Reshaping a minibinder against a sigma factor domain

One arginine on the target met the starting binder in two ways, lying against a methionine while pairing its charge with an aspartate. It belonged to a bacterial RNA polymerase sigma factor 70 region 4 type 2 domain-containing protein, and its partner was a helical minibinder of 72 residues. All structures and binding effects here were computed, and none has been tested by experiment.

Target sequence: MNASDSNNADKYPLNTLTLKMYAYLDKQDNDSAQRTLDDIICLLTPPAKGCIHTHIHKPHLLEFEGEILNDLWLALWQNANRPSMRWNLSKGAVCQTWATGILHNKIKDRLRKEKRQNRMIYMATIKDDAKGMELTCTDPEPMVLEQLISMETTERVRSAIKKMPTKYREIFRLKHIDRMKSRDISLQTGISESTICKRLRKGEKILLDLLHNKWD

Starting binder: DDEDDEIMLRLLMDVAKKHGKNDPRLRRRIARILLALVQRNPGLLPIFARAVREDGDPFLARVYEAIAREMR

In silico complex, binder last:
């Protein structure tokens, strides 16, 4: 190990611990490798918890935090026992970035497991319409990421509707709930038809922008 | 509140009709948001049922049926 590798050990302690675990496994010293994994777990637990909390917003799904972490630890151990699956610097990322990618996959797997129960019901219900949904659908999309986007988008749309000025909300109610034509809304409110159309289009634009906006 | 949720429901349906026919990703996202909204506020389910019957849109009808079965 050269002096550059030693300096990087202080900056990237996970790199050093991971290579140490691999070295013990190559010597068939499983006890020392497992103790090194414990050190890796201690180092990774805080950022891994932060990553889980950033990506999972539903409180009942956060109950599975411990299970997701255990899946990560098992994957790190299994990958260490298969040399072709090991992290190394030639893969273009430091070990923590690589481990975070594994964590994202475990989060996705957990959300997919929860959705499979709902998906079986949903697919059974819409099988006759599957042609329209399959024309552009690549199976499987990253369902975990799409669900996280949908949960965040739902709350942003609710917030945007709550923050609308009262005059916009009243026009939307009259148009979409009471199903009034713009002329009748104009007669009832005293607001010109052109202003009513402008407000309806702005609300539609806001919603479309939120539905296309992936992340903030 | 319940009025805000109904406004959201009807705006999402309108966007799905106007913009979703040639945008399957938008339609899927709207379907997921409609599910989340009804799960949070189950009182929207009969309102959604009536709105779907009024609109006659086949995609929204299928979304309603899927959500209704999950809510049972």
């Amino acid at each position: 190990m050269n002096a550059s590798d030693s300096n990087n050990a202080d900056k990237y302690p996970l790199n050093t611990l991971t290579l140490k675990m691999y070295a013990y496994l190559d010597k068939q010293d499983n006890d020392s490798a497992q103790r090194t994994l414990d050190d890796i777990i201690c180092l990774l637990t805080p950022p891994a918890k932060g990553c889980i909390h950033t990506h999972i917003h539903k409180p009942h799904l956060l109950e599975f935090e411990g299970e997701i972490l255990n899946d990560l630890w098992l994957a790190l151990w299994q990958n260490a026992n298969r040399p072709s699956m090991r992290w190394n610097l030639s893969k273009g990322a430091v070990c923590q970035t690589w481990a975070t990618g594994i964590l994202h996959n475990k989060i996705k797997d957990r959300l997919r497991k929860e959705k499979r129960q709902n998906r079986m019901i949903y697919m059974a219900t819409i099988k006759d319409d599957a042609k329209g949904m399959e024309l552009t659908c690549t199976d499987p999309e990253p369902m975990v990421l799409e669900q996280l986007i949908s949960m965040e988008t739902t709350e942003r749309v609710r917030s945007a509707i709550k923050k609308m000025p009262t005059k916009y909300r009243e026009i939307f109610r009259l148009k979409h709930i009471d199903r009034m034509k713009s002329r009748d809304i104009s007669l009832q409110t005293g607001i010109s038809e052109s202003t009513i159309c402008k407000r309806l289009r702005k609300g539609e634009k806001i919603l479309l922008d939120l539905l296309h906006n992936k992340w903030d | 509140d319940d009025e805000d949720d109904e406004i959201m429901l009807r705006l999402l349906m309108d966007v799905a009709k106007k913009h979703g026919k040639n945008d399957p990703r938008l339609r899927r996202r709207i379907a997921r948001i409609l599910l989340a909204l009804v799960q949070r506020n189950p009182g929207l389910l009969p309102i959604f049922a009536r709105a779907v019957r009024e609109d006659g849109d086949p995609f929204l009808a299928r979304v309603y049926e899927a959500i209704a079965r999950e809510m049972r």

That arginine was the target's Arg158. The binder's first helix ran past it and along target Ile177, His176 and Glu204, while the second lay against Leu211 and Thr153. Each candidate carried one or two swaps in the binder and was compared with the parent, the best design up to that point.

The first candidate, p.Arg40Lys + p.Arg62Met, was predicted to leave the stability of the complex about the same. Lys40 kept the salt bridge to target Glu155 without the arginine's close approach to the like-charged Arg158. As the binder shifted, position 62 moved from target Ile126 to Ala124, Lys127 and Asp128, and binder Arg27 paired with Asp128. Neither swap was kept.

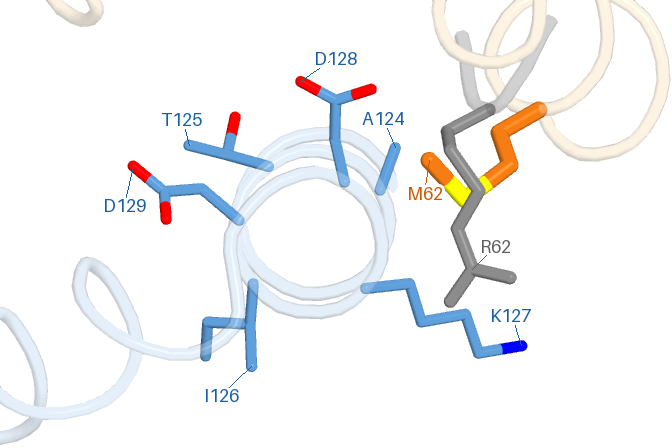
Binder p.Arg62Met near target Ile126, Lys127 and Asp128, with the old side chain gray, the new one orange and target residues blue. These views use one predicted model apiece and draw its polar contacts as dashes; the text goes by what most predictions agree on, which may be fewer bonds.

The pair p.His19Met + p.Ile30Trp was predicted to destabilize the complex greatly. In the parent, His19 hydrogen-bonded to target Glu204 and rested on Leu208, while Ile30 touched Leu211. The candidate could not be placed reliably. Methionine cannot supply that hydrogen bond and tryptophan may have been too bulky, but their effects could not be separated.

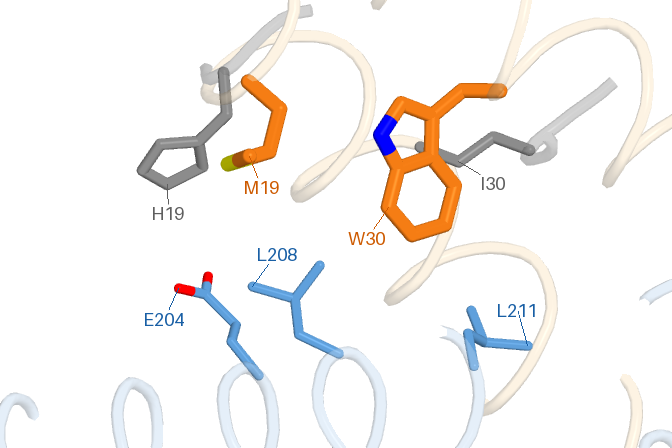
Binder p.His19Met + p.Ile30Trp with target Glu204, Leu208 and Leu211.

For p.Ile7Arg, the prediction was severe destabilization. Ile7 had lain against target Ile177, and no dependable binding arrangement emerged for its replacement. The swap probably spoiled a hydrophobic contact while bringing positive charge near target Arg169 and Arg173.

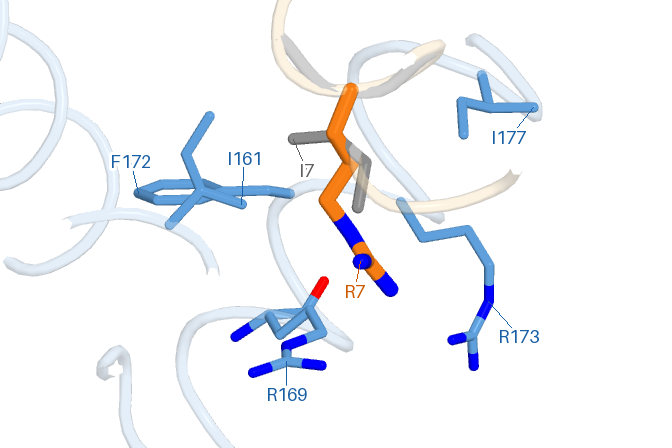
Binder p.Ile7Arg, overlaid on the parent's pose, with target Arg169, Arg173 and Ile177.

Next, p.Met8Tyr + p.Arg10Gln was predicted to destabilize the complex. Met8 had nestled among target Thr154, Val157, Arg158 and Ile161, and Arg10 had hydrogen-bonded to the backbone of His176. The candidate's placement was uncertain. A tyrosine hydroxyl might sit poorly in that largely nonpolar pocket, although the glutamine could also have been responsible.

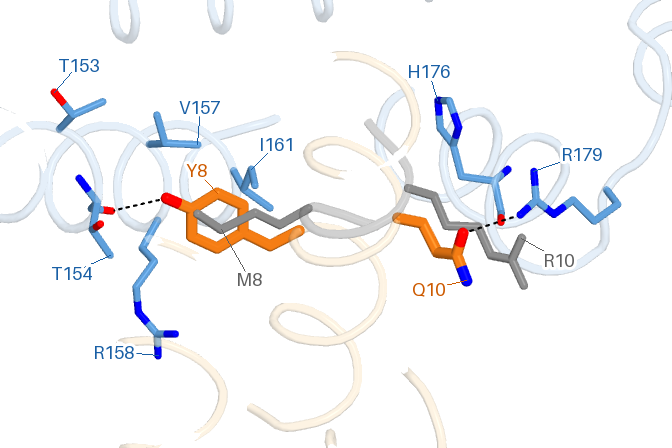
Binder p.Met8Tyr + p.Arg10Gln with target Val157, Arg158, Ile161 and His176.

With p.Arg29Lys + p.Arg62Glu, predicted stability hardly moved. In a shifted pose, Lys29 preserved the hydrogen bond to the backbone of target Leu211 and added a salt bridge to Asp216. Glu62 touched target Lys127 instead of Ile126. Position 62 seemed tolerant of quite different chemistry, and the parent stayed.

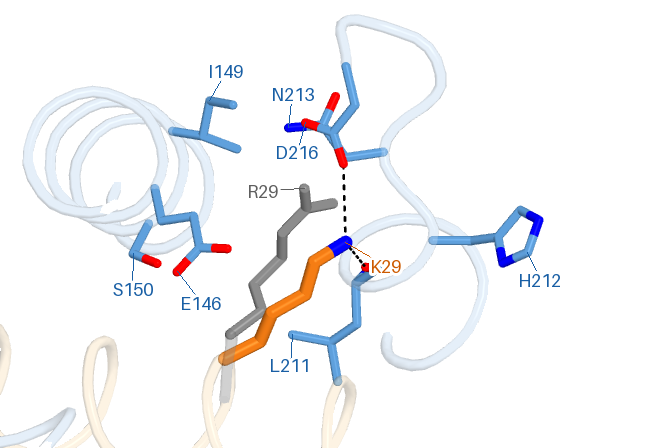
Binder p.Arg29Lys with target Glu146, Leu211 and Asp216.

The swap p.Glu65Pro was also predicted to be roughly neutral. Neither residue, in the binder's fourth helix, made a lasting contact with the target. The pose moved and binder Glu54 lost its salt bridge to target Arg179, suggesting that this pairing was dispensable. The proline was not carried forward.

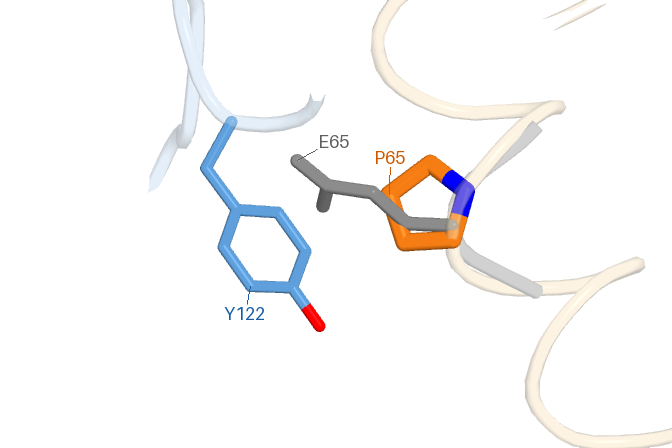
Binder p.Glu65Pro near target Tyr122, with the old binder overlaid on the new pose.

Combining p.His19Met + p.Arg32Lys was predicted to make the complex less stable. Arg32 had only grazed target Ser150, whereas His19 had held Glu204, and the candidate found no trustworthy pose. Both candidates containing Met19 had now fared poorly, which pointed toward the lost histidine without isolating it.

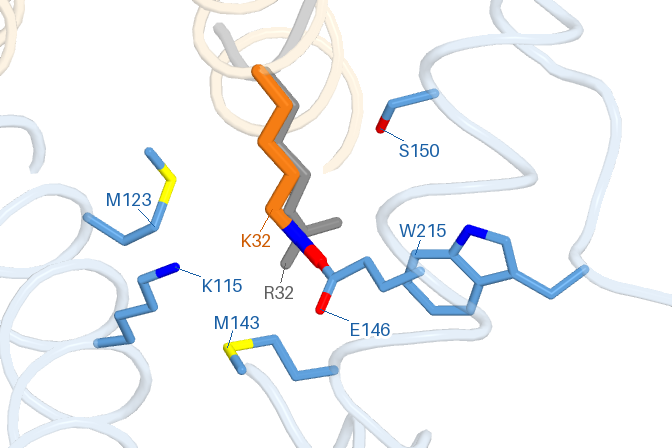
Binder p.Arg32Lys with target Met143, Glu146 and Ser150.

The candidate p.Lys18Arg + p.Arg32Tyr was predicted to stabilize the complex. Arg18 maintained the salt bridge to target Glu204. On the second helix, Tyr32 spread against target Tyr122, Glu146 and Ser150, where arginine had made only a glancing contact. Binder Arg10 lost touch with target Ile177, and binder Asp14 no longer crowded the like-charged Glu204. The ring's broader contact was a plausible source of the gain, though either swap could have contributed. This became the parent.

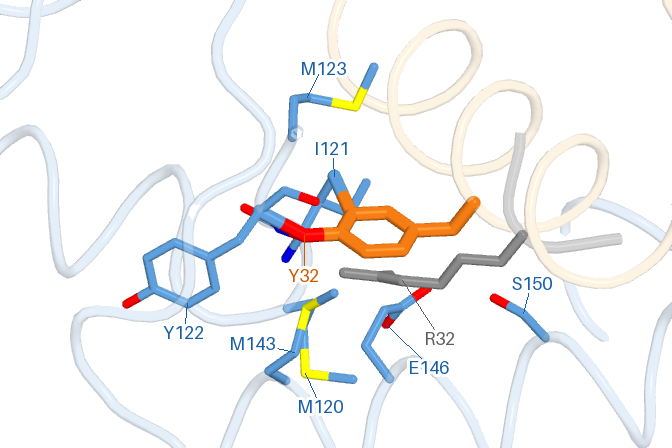
Binder p.Arg32Tyr with target Tyr122, Glu146 and Ser150.

On that background, p.Arg10Thr + p.Ala36Ile was predicted to stabilize the complex further. Thr10 still touched target His176 and hydrogen-bonded to its backbone, but placed no positive charge beside Arg179. Ile36 reached target Ser150 and Met151, whereas alanine had scarcely brushed Thr154. The binder shifted, and its Glu3 gained a salt bridge to target Arg169. Less repulsion and fuller packing may both have helped, and both swaps passed into the new parent.

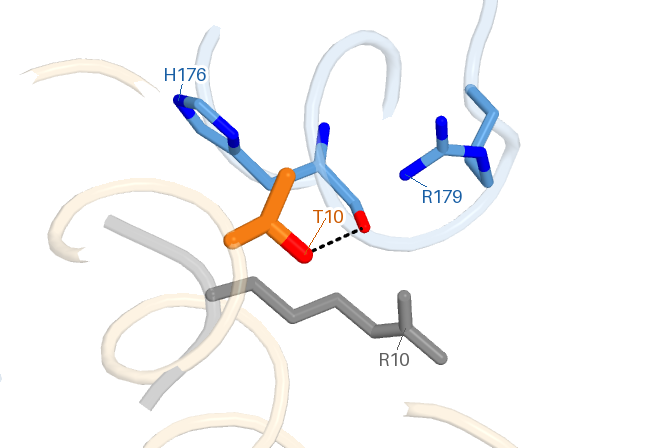
Binder p.Arg10Thr with target His176 and Arg179.

The reversal p.Tyr32Arg was predicted to destabilize the complex. In the current parent, the ring lay on target Ile126 and Glu146. Arginine formed a salt bridge to Glu146 and touched Ser150, but the pose changed: binder Thr10 lost its hydrogen bond, and binder Leu11 left target Phe172 and His176. This single swap showed that tyrosine was favored here, apparently because its packing seated the binder better than an extra charge pair did.

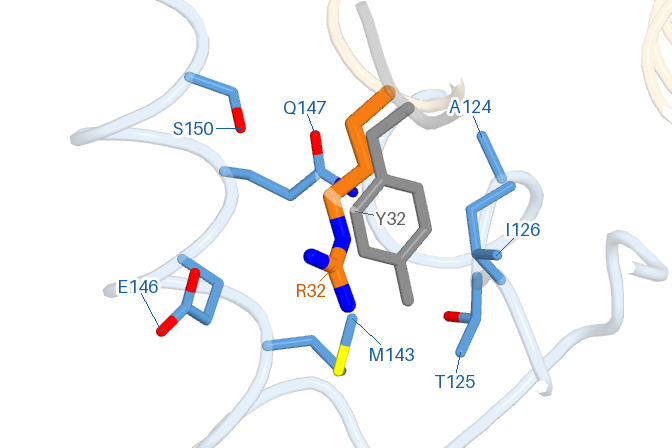
Binder p.Tyr32Arg with target Ile126, Glu146 and Ser150.

A lone swap, p.Met8Phe, was predicted to stabilize the complex. Phenylalanine met the same target residues as methionine: Thr154, Val157, Arg158 and Ile161. With a shift in pose, binder Ile7 left target Ile161 and binder Ile33 left Thr154. The list of contacts alone did not explain the gain, but a rigid, nonpolar ring may have filled the pocket more snugly. Phe8 joined the parent.

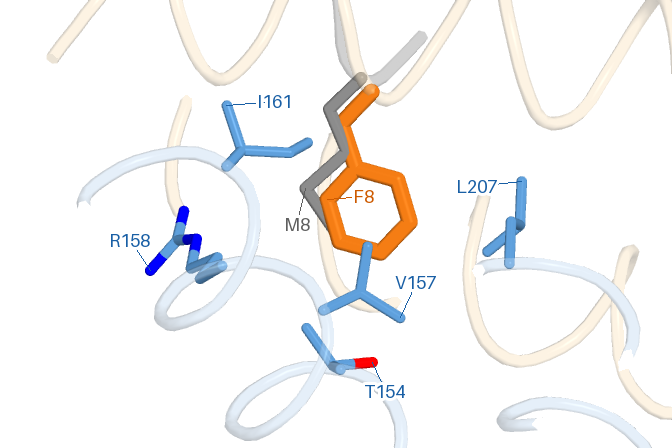
Binder p.Met8Phe with target Thr154, Val157, Arg158 and Ile161.

Strong destabilization was predicted for p.Phe8Ser + p.Arg28Gln. Serine hardly reached the pocket that the ring had occupied. Gln28 settled on target Thr125, replacing the arginine's faint contacts nearby. In the shifted complex, binder Ile7 and Ile33 recovered their former partners and Tyr32 reached target Ile121, yet these did not compensate. The emptied pocket was the likelier cause, and the parent was retained.

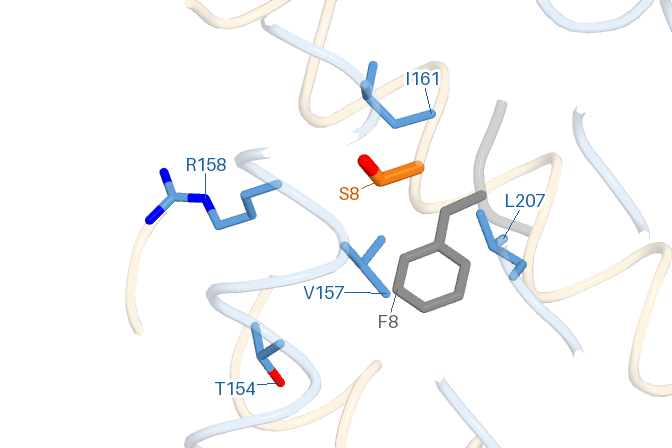
Binder p.Phe8Ser with target Val157, Arg158 and Ile161.

The swaps p.Leu12Phe + p.Arg62Lys were predicted to destabilize the complex sharply. Leu12 had fitted against target Leu207 and Leu211, and Arg62 by now lay on Gly132 and Met133. No convincing pose remained. Since position 62 had accepted larger chemical changes in an earlier parent, suspicion fell on a ring too bulky for position 12.

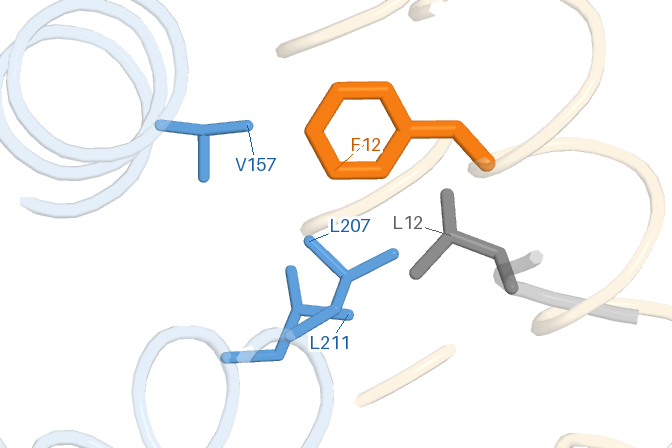
Binder p.Leu12Phe with target Val157, Leu207 and Leu211.

For p.Ile30Met + p.Phe59Tyr, the modeled complex was far less stable. Ile30 had contacted target Leu211, and Phe59 had contacted Met133. The candidate's position was too uncertain to reveal why such conservative swaps did so badly. Both replacements of Ile30 had accompanied large losses, though each came with another swap.

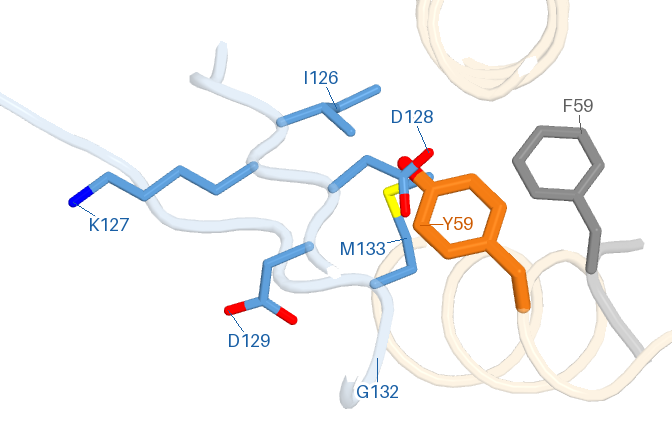
Binder p.Phe59Tyr, overlaid on the parent's pose, with target Ile126, Gly132 and Met133.

The combination p.Asp5Glu + p.Phe8Asn was predicted to destabilize the complex heavily. Glu5 kept the salt bridge to target Arg158 and also leaned on it, while Asn8 only skimmed Val157, Arg158 and Ile161. The binder moved, bringing its Tyr32 to target Ile121 and its Leu37 to Arg158. As with serine, a small polar residue at position 8 probably left the pocket underfilled.

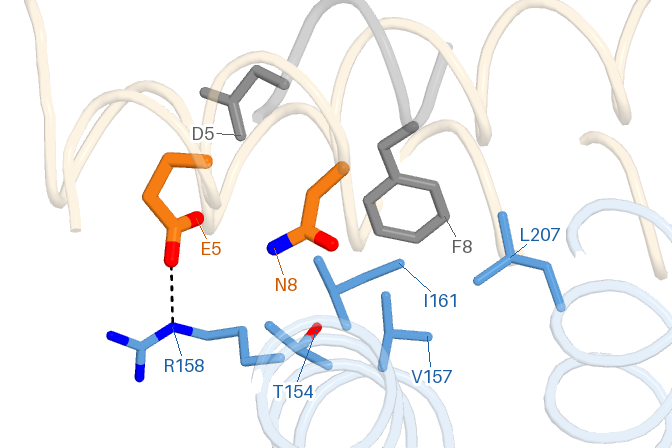
Binder p.Asp5Glu + p.Phe8Asn with target Val157, Arg158 and Ile161.

A large loss of stability was predicted for p.Arg25Glu + p.Ile33Gln. Arg25 had formed a salt bridge with target Asp31 and a hydrogen bond with Gln34; glutamate lost both and sat near the like-charged Glu146. Ile33 had rested on target Ser150 and Thr153, and Gln33 kept the latter contact while hydrogen-bonding to Thr154 and the Ser150 backbone. Binder Arg29 lost its pairing with Glu146, and binder Leu12 left Leu211. The new hydrogen bonds apparently could not offset the reversed charge and disturbed packing.

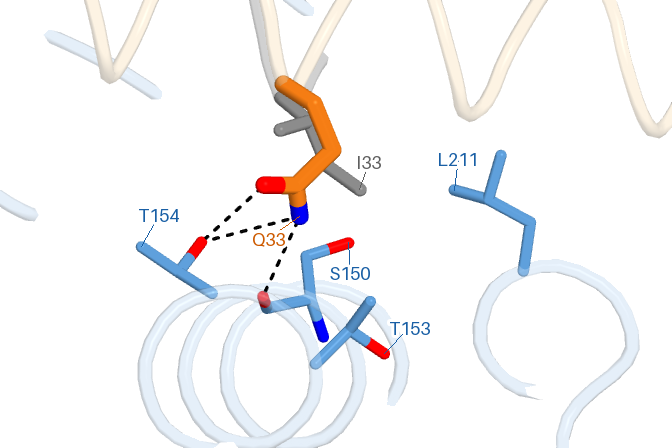
Binder p.Ile33Gln with target Ser150, Thr153 and Thr154.

The best design overall therefore carried p.Met8Phe + p.Arg10Thr + p.Lys18Arg + p.Arg32Tyr + p.Ala36Ile. It was predicted to form a much more stable complex than the starting binder, with a confidently modeled interface.

Final binder: DDEDDEIFLTLLMDVAKRHGKNDPRLRRRIAYILLILVQRNPGLLPIFARAVREDGDPFLARVYEAIAREMR

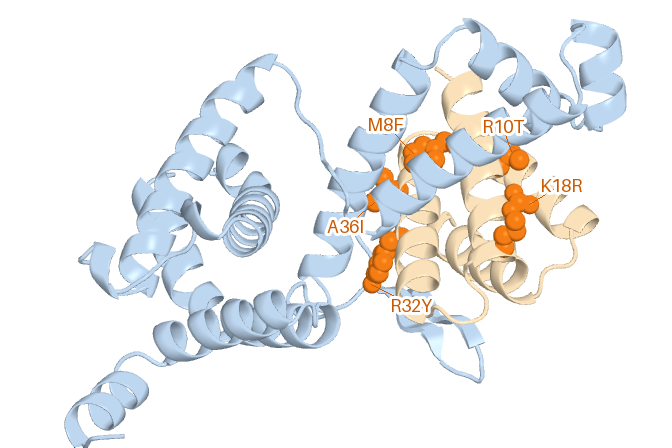
The whole final complex, with the target pale blue, the binder pale orange and side chains that differ from the start as orange spheres.

Against this target, the predictions favored a hydrophobic center. Binder position 8 did best with phenylalanine in the pocket formed by target Thr154, Val157, Arg158 and Ile161, and position 32 preferred tyrosine to arginine beside target Ile126 and Glu146. Around these rings, the favored design kept aliphatic residues: Ile7 against target Ile177, Leu12 and Ile30 against Leu211, and Ile33 and Ile36 against Ser150 and its neighbors.

At the edges, the predictions favored complementary polar groups, though this evidence came from paired swaps. Binder Arg18 and His19 faced target Glu204, Arg25 faced Asp31, Asp5 faced Arg158, and an uncharged Thr10 sat by His176. They argued against positive charge at position 7 and, less directly, against small polar residues at 8, extra bulk at 12 or 30, loss of the histidine at 19 and negative charge at 25. An added salt bridge or hydrogen bond brought no predicted benefit when packing elsewhere was lost with it.